Designing a minibinder against kinesin light chain

Our target is kinesin light chain, the cargo-binding partner of the kinesin motor, here a fungal sequence from leotiomyceta that may be just one domain. The site is a largely helical surface, with hydrophobic side chains bordered by charged ones.

Target sequence: METRKKKLGVDHPDTLLSMNNLACTWEEQGKVAEALCLQTECVRRCQHVFKPDHPHFRTILATLEKWEAEHPDVNIALRLENVSLKPGGV

Starting binder, 68 residues: SFMERRKELEKEAAELEKEFMEIMKEYRYLVANAEEEDEEIEEEIDELFEELAYLAKQIQSIIQELNQ

Here is the predicted structure of the unmutated complex.
């Protein structure tokens, strides 16, 4: 099988919860850009691992939404950085 | 001493966090630009995410010790 065991090692719920915990720790330390960046990718991965109404996913998503609202200047900078990361003129 | 150990743990955490963010930047670039059928790039994306997961666990372990 060409595809290895990536979904068990990469998308495992414990792995995603560990990343959420780190993001929360960084936000408490004032490392907001890092926290938002990590939490955004955590949400993206959770969409493939949890059902939309799963309590862990709801919590992780609500946390991201809260931080985006609290830090609009940082969120705008991260969104502009993402546009720059998309080659092909987008 | 307690102060020496704490400074060593803080330094180690800072170094791991820097490495984490460097890998996260590469990971995000590949995810944004990878072609769907490129197995070599998809494997690299998965390997980078595994490294991020491993680093996250190490960083959290250090932070837990600092909070004791």
């Amino acid at each position: 099988m060409e595809t290895r065991k990536k979904k068990l090692g990469v998308d495992h719920p414990d792995t995603l919860l560990s990343m959420n915990n780190l993001a929360c720790t960084w936000e408490e330390q004032g490392k907001v850009a890092e926290a938002l960046c990590l939490q955004t990718e955590c949400v993206r991965r959770c969409q493939h691992v949890f059902k939309p109404d799963h309590p862990h996913f709801r919590t992780i998503l609500a946390t991201l939404e809260k931080w985006e609202a609290e830090h609009p200047d940082v969120n705008i900078a991260l969104r502009l950085e993402n546009v720059s990361l998309k080659p092909g003129g987008v | 001493s307690f102060m020496e150990r704490r400074k060593e743990l803080e330094k180690e955490a800072a170094e791991l966090e820097k490495e984490f963010m460097e890998i996260m930047k590469e990971y995000r670039y590949l995810v944004a630009n990878a072609e769907e059928e490129d197995e070599e790039i998809e494997e690299e994306i998965d390997e980078l995410f595994e490294e991020l997961a491993y680093l996250a666990k190490q960083i959290q372990s250090i932070i837990q010790e600092l909070n004791q």

Every structure and binding outcome here is a computational prediction, and none comes from an assay.

At the start, the binder's first helix sets Phe20, Met21 and Met24 against a target patch including Trp26, Cys37 and Leu38. Its second helix rests Phe49 on the target's Val10, Leu16, Met19 and Arg45. Each variant is built on the current lead, initially this design, and compared with it.

1. Variant F20M+D46W is predicted to lower affinity. Met20 keeps the old ring's partners, while Trp46, on the second helix, leaves the target's Val10 for Arg45. The binder's Met24 and Arg28 stop packing against the target's Glu41, so the added bulk may disturb the fit.

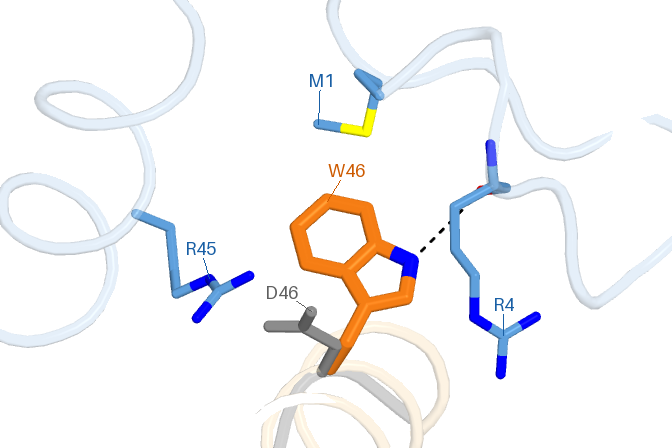
D46W near target Met1, Arg4 and Arg45, with the old binder laid onto the new pose; in close-ups, old side chains are gray, new ones orange and target residues blue. Each close-up shows one of several predicted models, with close polar atoms joined by dashes; some don't hold up in repeat predictions, and the text doesn't count them.

2. With E42R+F49R in place, the target is predicted to be engaged about as well as by the current lead. Arg42 finds no lasting partner. Arg49 gives up the ring's packing for a backbone hydrogen bond with the target's Arg45, despite their like charges. New packing by the binder's Lys57 and Gln60 may compensate. We keep the starting design.

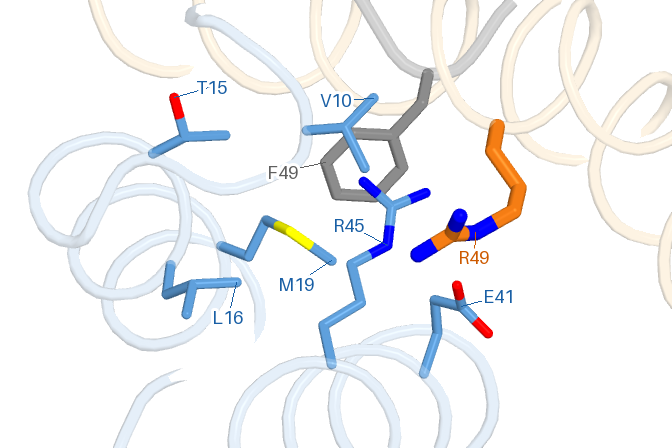
F49R amid target Val10, Leu16, Met19 and Arg45.

3. Adding D46S+E47A+F49K should make binding far weaker. No reliable pose emerges, so we have no new contacts to read. The binder's Asp46 and Phe49 both lay against the target's Val10, but lost packing is an incomplete explanation, since arginine at 49 was tolerated.

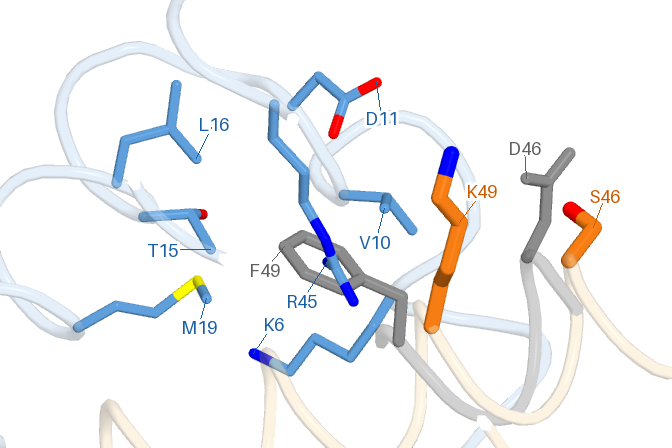
F49K and D46S near target Val10, Met19 and Arg45.

4. Variant E47Q+Q60K is modelled as affinity-lowering. Position 47 has no stable contact either way. Late in the second helix, Gln60 lay against the target's Asn21 and Leu22 and hydrogen-bonded to Thr25, whereas Lys60 only grazes Asn21. A positive charge may suit this uncharged patch poorly.

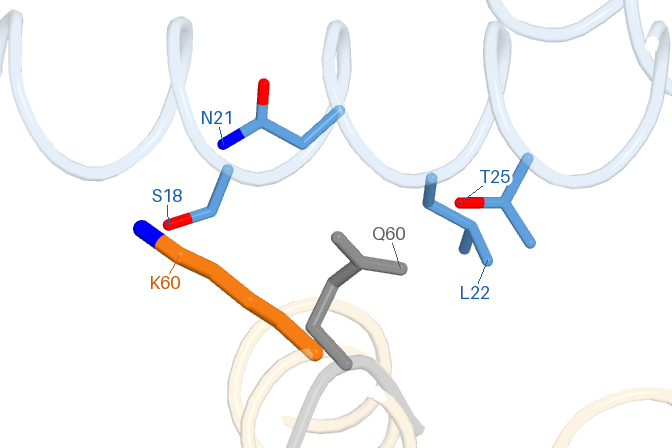
Q60K beside target Asn21, Leu22 and Thr25.

5. With A13L+E50A, the target is predicted to be engaged better, and this becomes the current lead. Position 13 stays off the target. Glu50 pressed against the target's Val10, while Ala50 just brushes Leu8 and Val10, and the binder's Glu43 now reaches the target's Arg4. Taking a carboxylate off a hydrophobic neighbor may help, as may alanine's preference for helices, but we cannot separate the two changes.

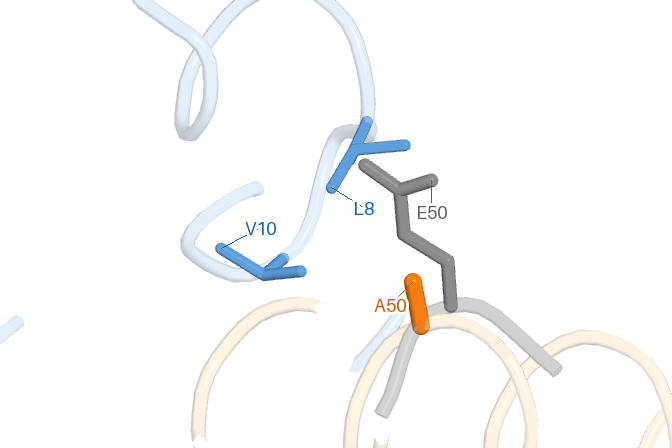
E50A beside target Leu8 and Val10.

6. Adding K25E+E26R+Y29S should leave binding about the same. Of these first-helix positions, only Lys25 even skimmed the target, at Glu81, and none of the replacements holds a contact. This stretch seems tolerant, and we retain the current lead.

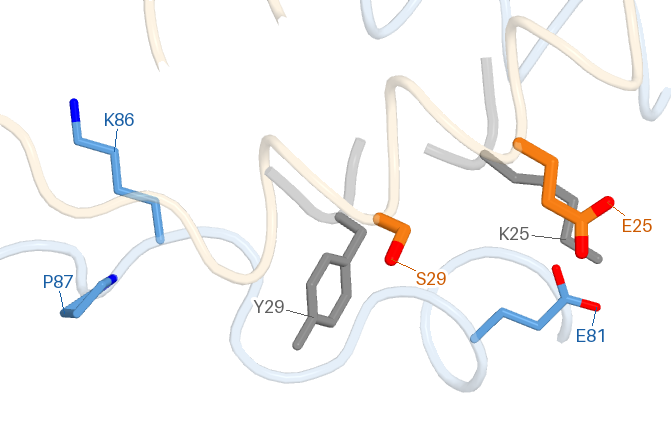
K25E and Y29S with target Glu81, Lys86 and Pro87.

7. Variant F49Y+I59F is predicted to lower affinity sharply. Tyr49 trades the target's Leu16 for Glu41, and Phe59 adds Thr25 to its contact with Leu22. Meanwhile, hydrogen bonds from the binder's Glu17 to the target's Trp26 and from Tyr27 to Arg45 disappear, though others form. Either larger side chain might be shifting the helices.

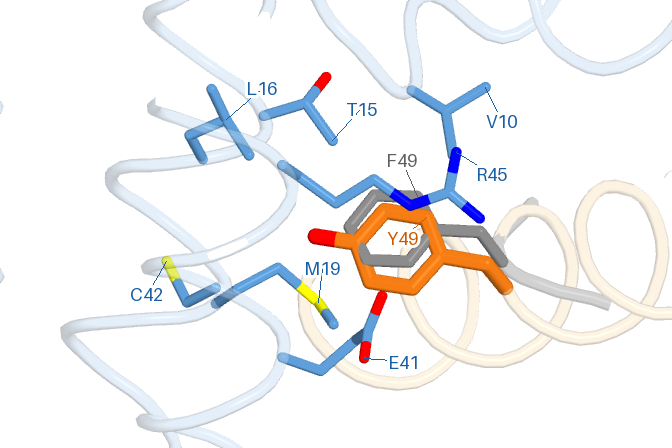
F49Y among target Val10, Leu16, Met19, Glu41 and Arg45.

8. With I45Y+K57V, the modelled engagement is worse than the current lead's. Tyr45 leans on the target's Arg45, which isoleucine scarcely reached, but the shorter Val57 loses lysine's contact with Ser18. The salt bridge from the binder's Arg28 to the target's Glu41 also goes. New contacts near the target's tail apparently do not compensate.

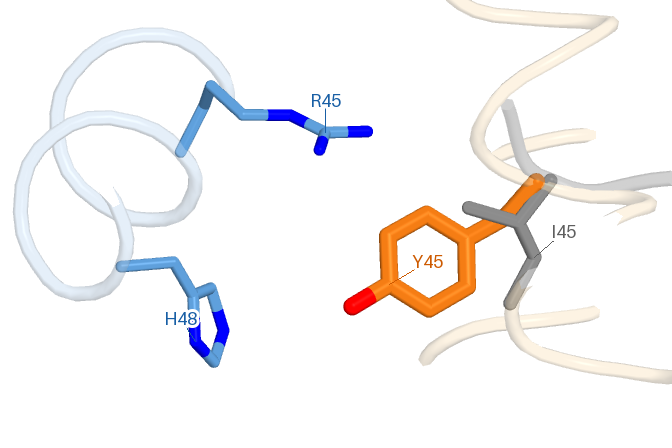
I45Y beside target Arg45 and His48.

9. Adding K25N+A34F+A56V should make binding tighter, and we carry all three forward. Neither Asn25 nor Phe34, in the binder's loop, settles on the target. On the second helix, Ala56 touched just the target's Leu22, while Val56 also covers Ser18 and Met19. A modestly larger hydrophobic group plausibly fills space here, although it is not tested alone. The binder's Arg28 loses its salt bridge again, so that bridge looks dispensable.

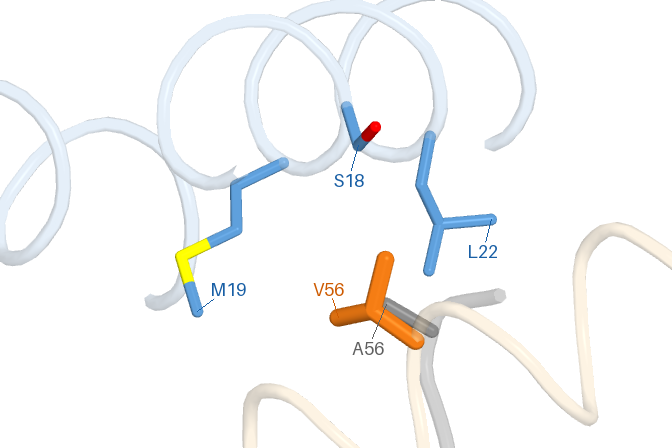
A56V against target Ser18, Met19 and Leu22.

10. Variant E17Y+A53L is predicted to reduce affinity greatly, and the model cannot place it with confidence. The binder's Glu17 had hydrogen-bonded to the target's Trp26 and paired with Lys31, a salt bridge tyrosine cannot make. Ala53 sat against the target's Val10, where leucine may be too large. Either could be responsible.

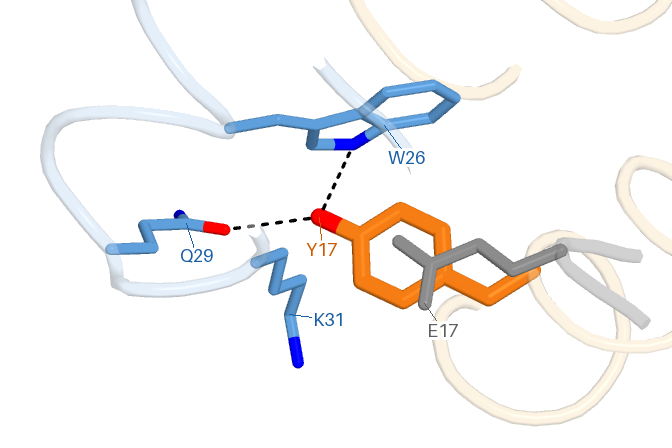
E17Y near target Trp26, Gln29 and Lys31.

11. With F20Y+F49I, predicted engagement is far worse, again without a dependable pose. The binder's Phe20 lay on the target's Trp26 and Leu38, where a hydroxyl could be costly to bury. Isoleucine at 49 may be too short to span the target's Val10, Met19 and Arg45 as phenylalanine did.

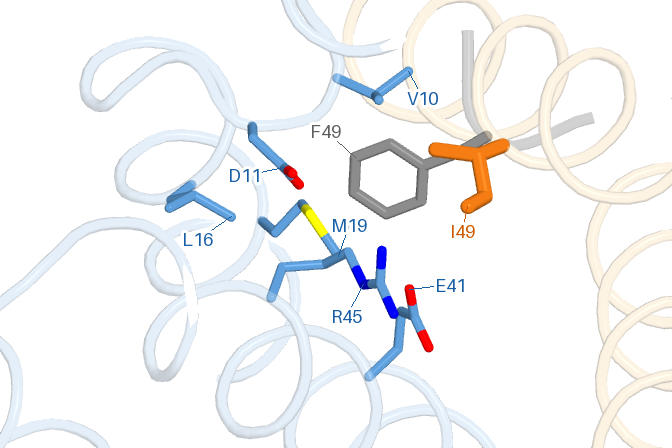
F49I near target Val10, Met19 and Arg45.

12. Adding E43D+E47D should make little difference to binding. Neither second-helix glutamate holds a contact in the current lead. Asp43 gains a salt bridge to the target's Arg4, while Asp47 remains free. A charge pair at the edge probably earns little against competing water, and we keep neither change.

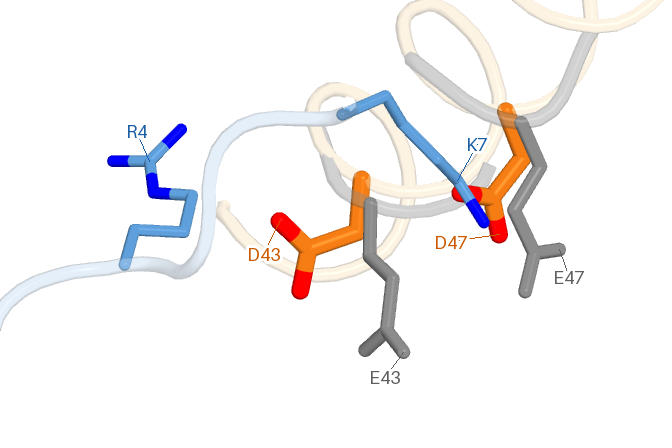
E43D and E47D with target Arg4 and Lys7.

13. Variant M24L+Q60S is predicted to roughly preserve affinity. Leu24 takes over methionine's packing on the target's Cys37, Leu38 and Glu41. Ser60 gives up glutamine's contacts with Ser18 and Leu22, which suggests these are not essential, unless leucine offsets their loss. The current lead stays.

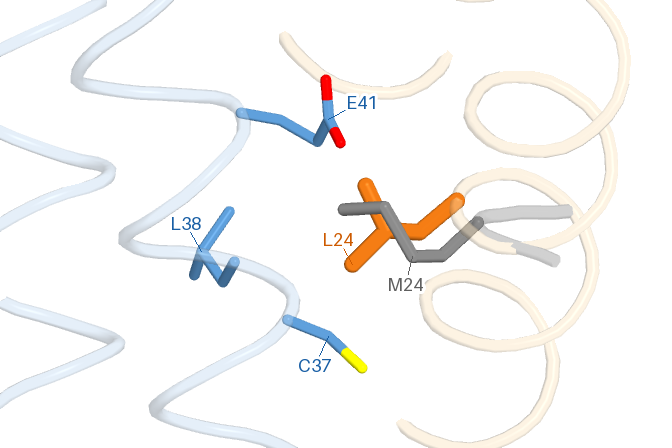
M24L against target Cys37, Leu38 and Glu41.

14. With E43Y+D46Y, the target is predicted to be engaged less well. Tyr43 finds no partner. In the current lead, Asp46 forms a salt bridge with the target's Arg45, and Tyr46 exchanges it for packing on Val10. An acid seems better suited to this basic neighborhood than a ring.

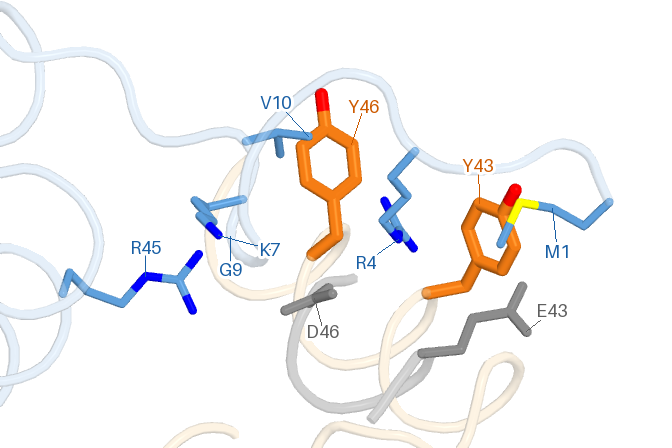
D46Y and E43Y near target Arg4, Lys7, Val10 and Arg45.

15. Adding D46Q+Q60H should weaken binding. Gln46 keeps a hydrogen bond to the target's Arg45 but loses the charge pairing. His60 lets go of the target's Ser18 and Leu22 and hardly reaches Asn21. Since serine at 60 was tolerated, suspicion falls on the missing acid or on a poor fit for histidine.

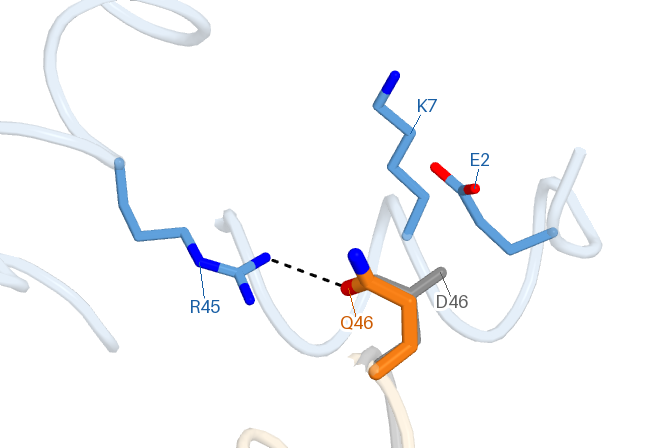
D46Q near target Glu2, Lys7 and Arg45.

16. Variant M24L+F49W is predicted to enhance affinity, and becomes the current lead. Leu24 again keeps methionine's partners. Trp49 retains the target's Val10, Met19 and Arg45, adds Glu41, and hydrogen-bonds to Asp11 and the backbone of Val10. The binder's Phe20 also gains the target's Met19 and Leu22. Indole offers both a broad face and a hydrogen-bond donor, making it the likelier contributor, as M24L brought no gain alongside Q60S.

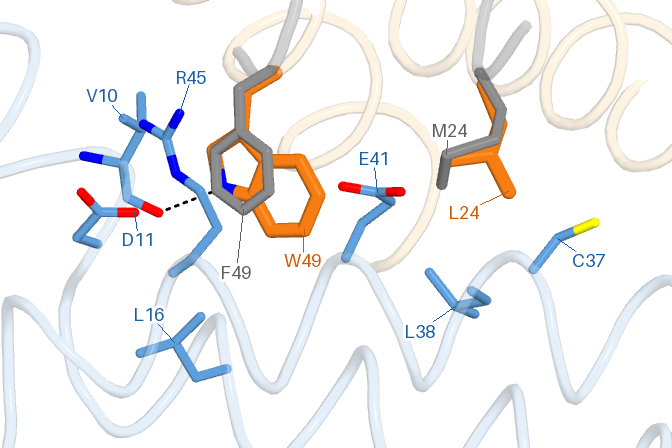
F49W and M24L with target Val10, Asp11, Cys37, Leu38, Glu41 and Arg45.

That last variant is the best overall, carrying A13L+M24L+K25N+A34F+F49W+E50A+A56V. It is predicted to bind far better than the start, with a confidently modelled interface.

Final binder: SFMERRKELEKELAELEKEFMEILNEYRYLVANFEEEDEEIEEEIDELWAELAYLVKQIQSIIQELNQ

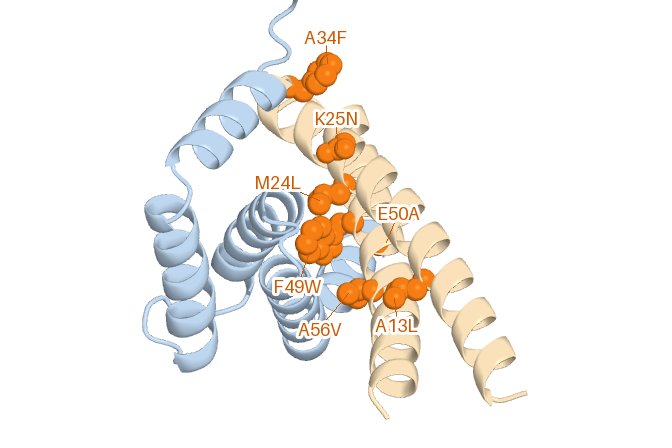
The final complex, with the target pale blue, the binder pale orange and side chains that differ from the start as orange spheres.

So what does this target want? Bearing in mind that changes always came in groups, the predictions favor a hydrophobic core on the binder: Phe20, Met21 and leucine or methionine at 24 over the target's Trp26, Cys37 and Leu38 patch, with Val56 and Ile59 on its Leu22. At binder position 49 they favor tryptophan, which combines packing with hydrogen bonds, and at 50 a small uncharged residue.

Around that core, they favor acids facing the target's basic residues, Glu17 toward Lys31 and Asp46 toward Lys7 and Arg45, with the binder's Tyr27 also hydrogen-bonding to Arg45. Every variant replacing either acid is predicted to bind more weakly. The predictions also discourage variants with methionine or tyrosine at 20, with lysine, isoleucine or tyrosine at 49, with more bulk at 53 or 59, or with lysine or histidine at 60. An added contact at the rim, by itself, promises little.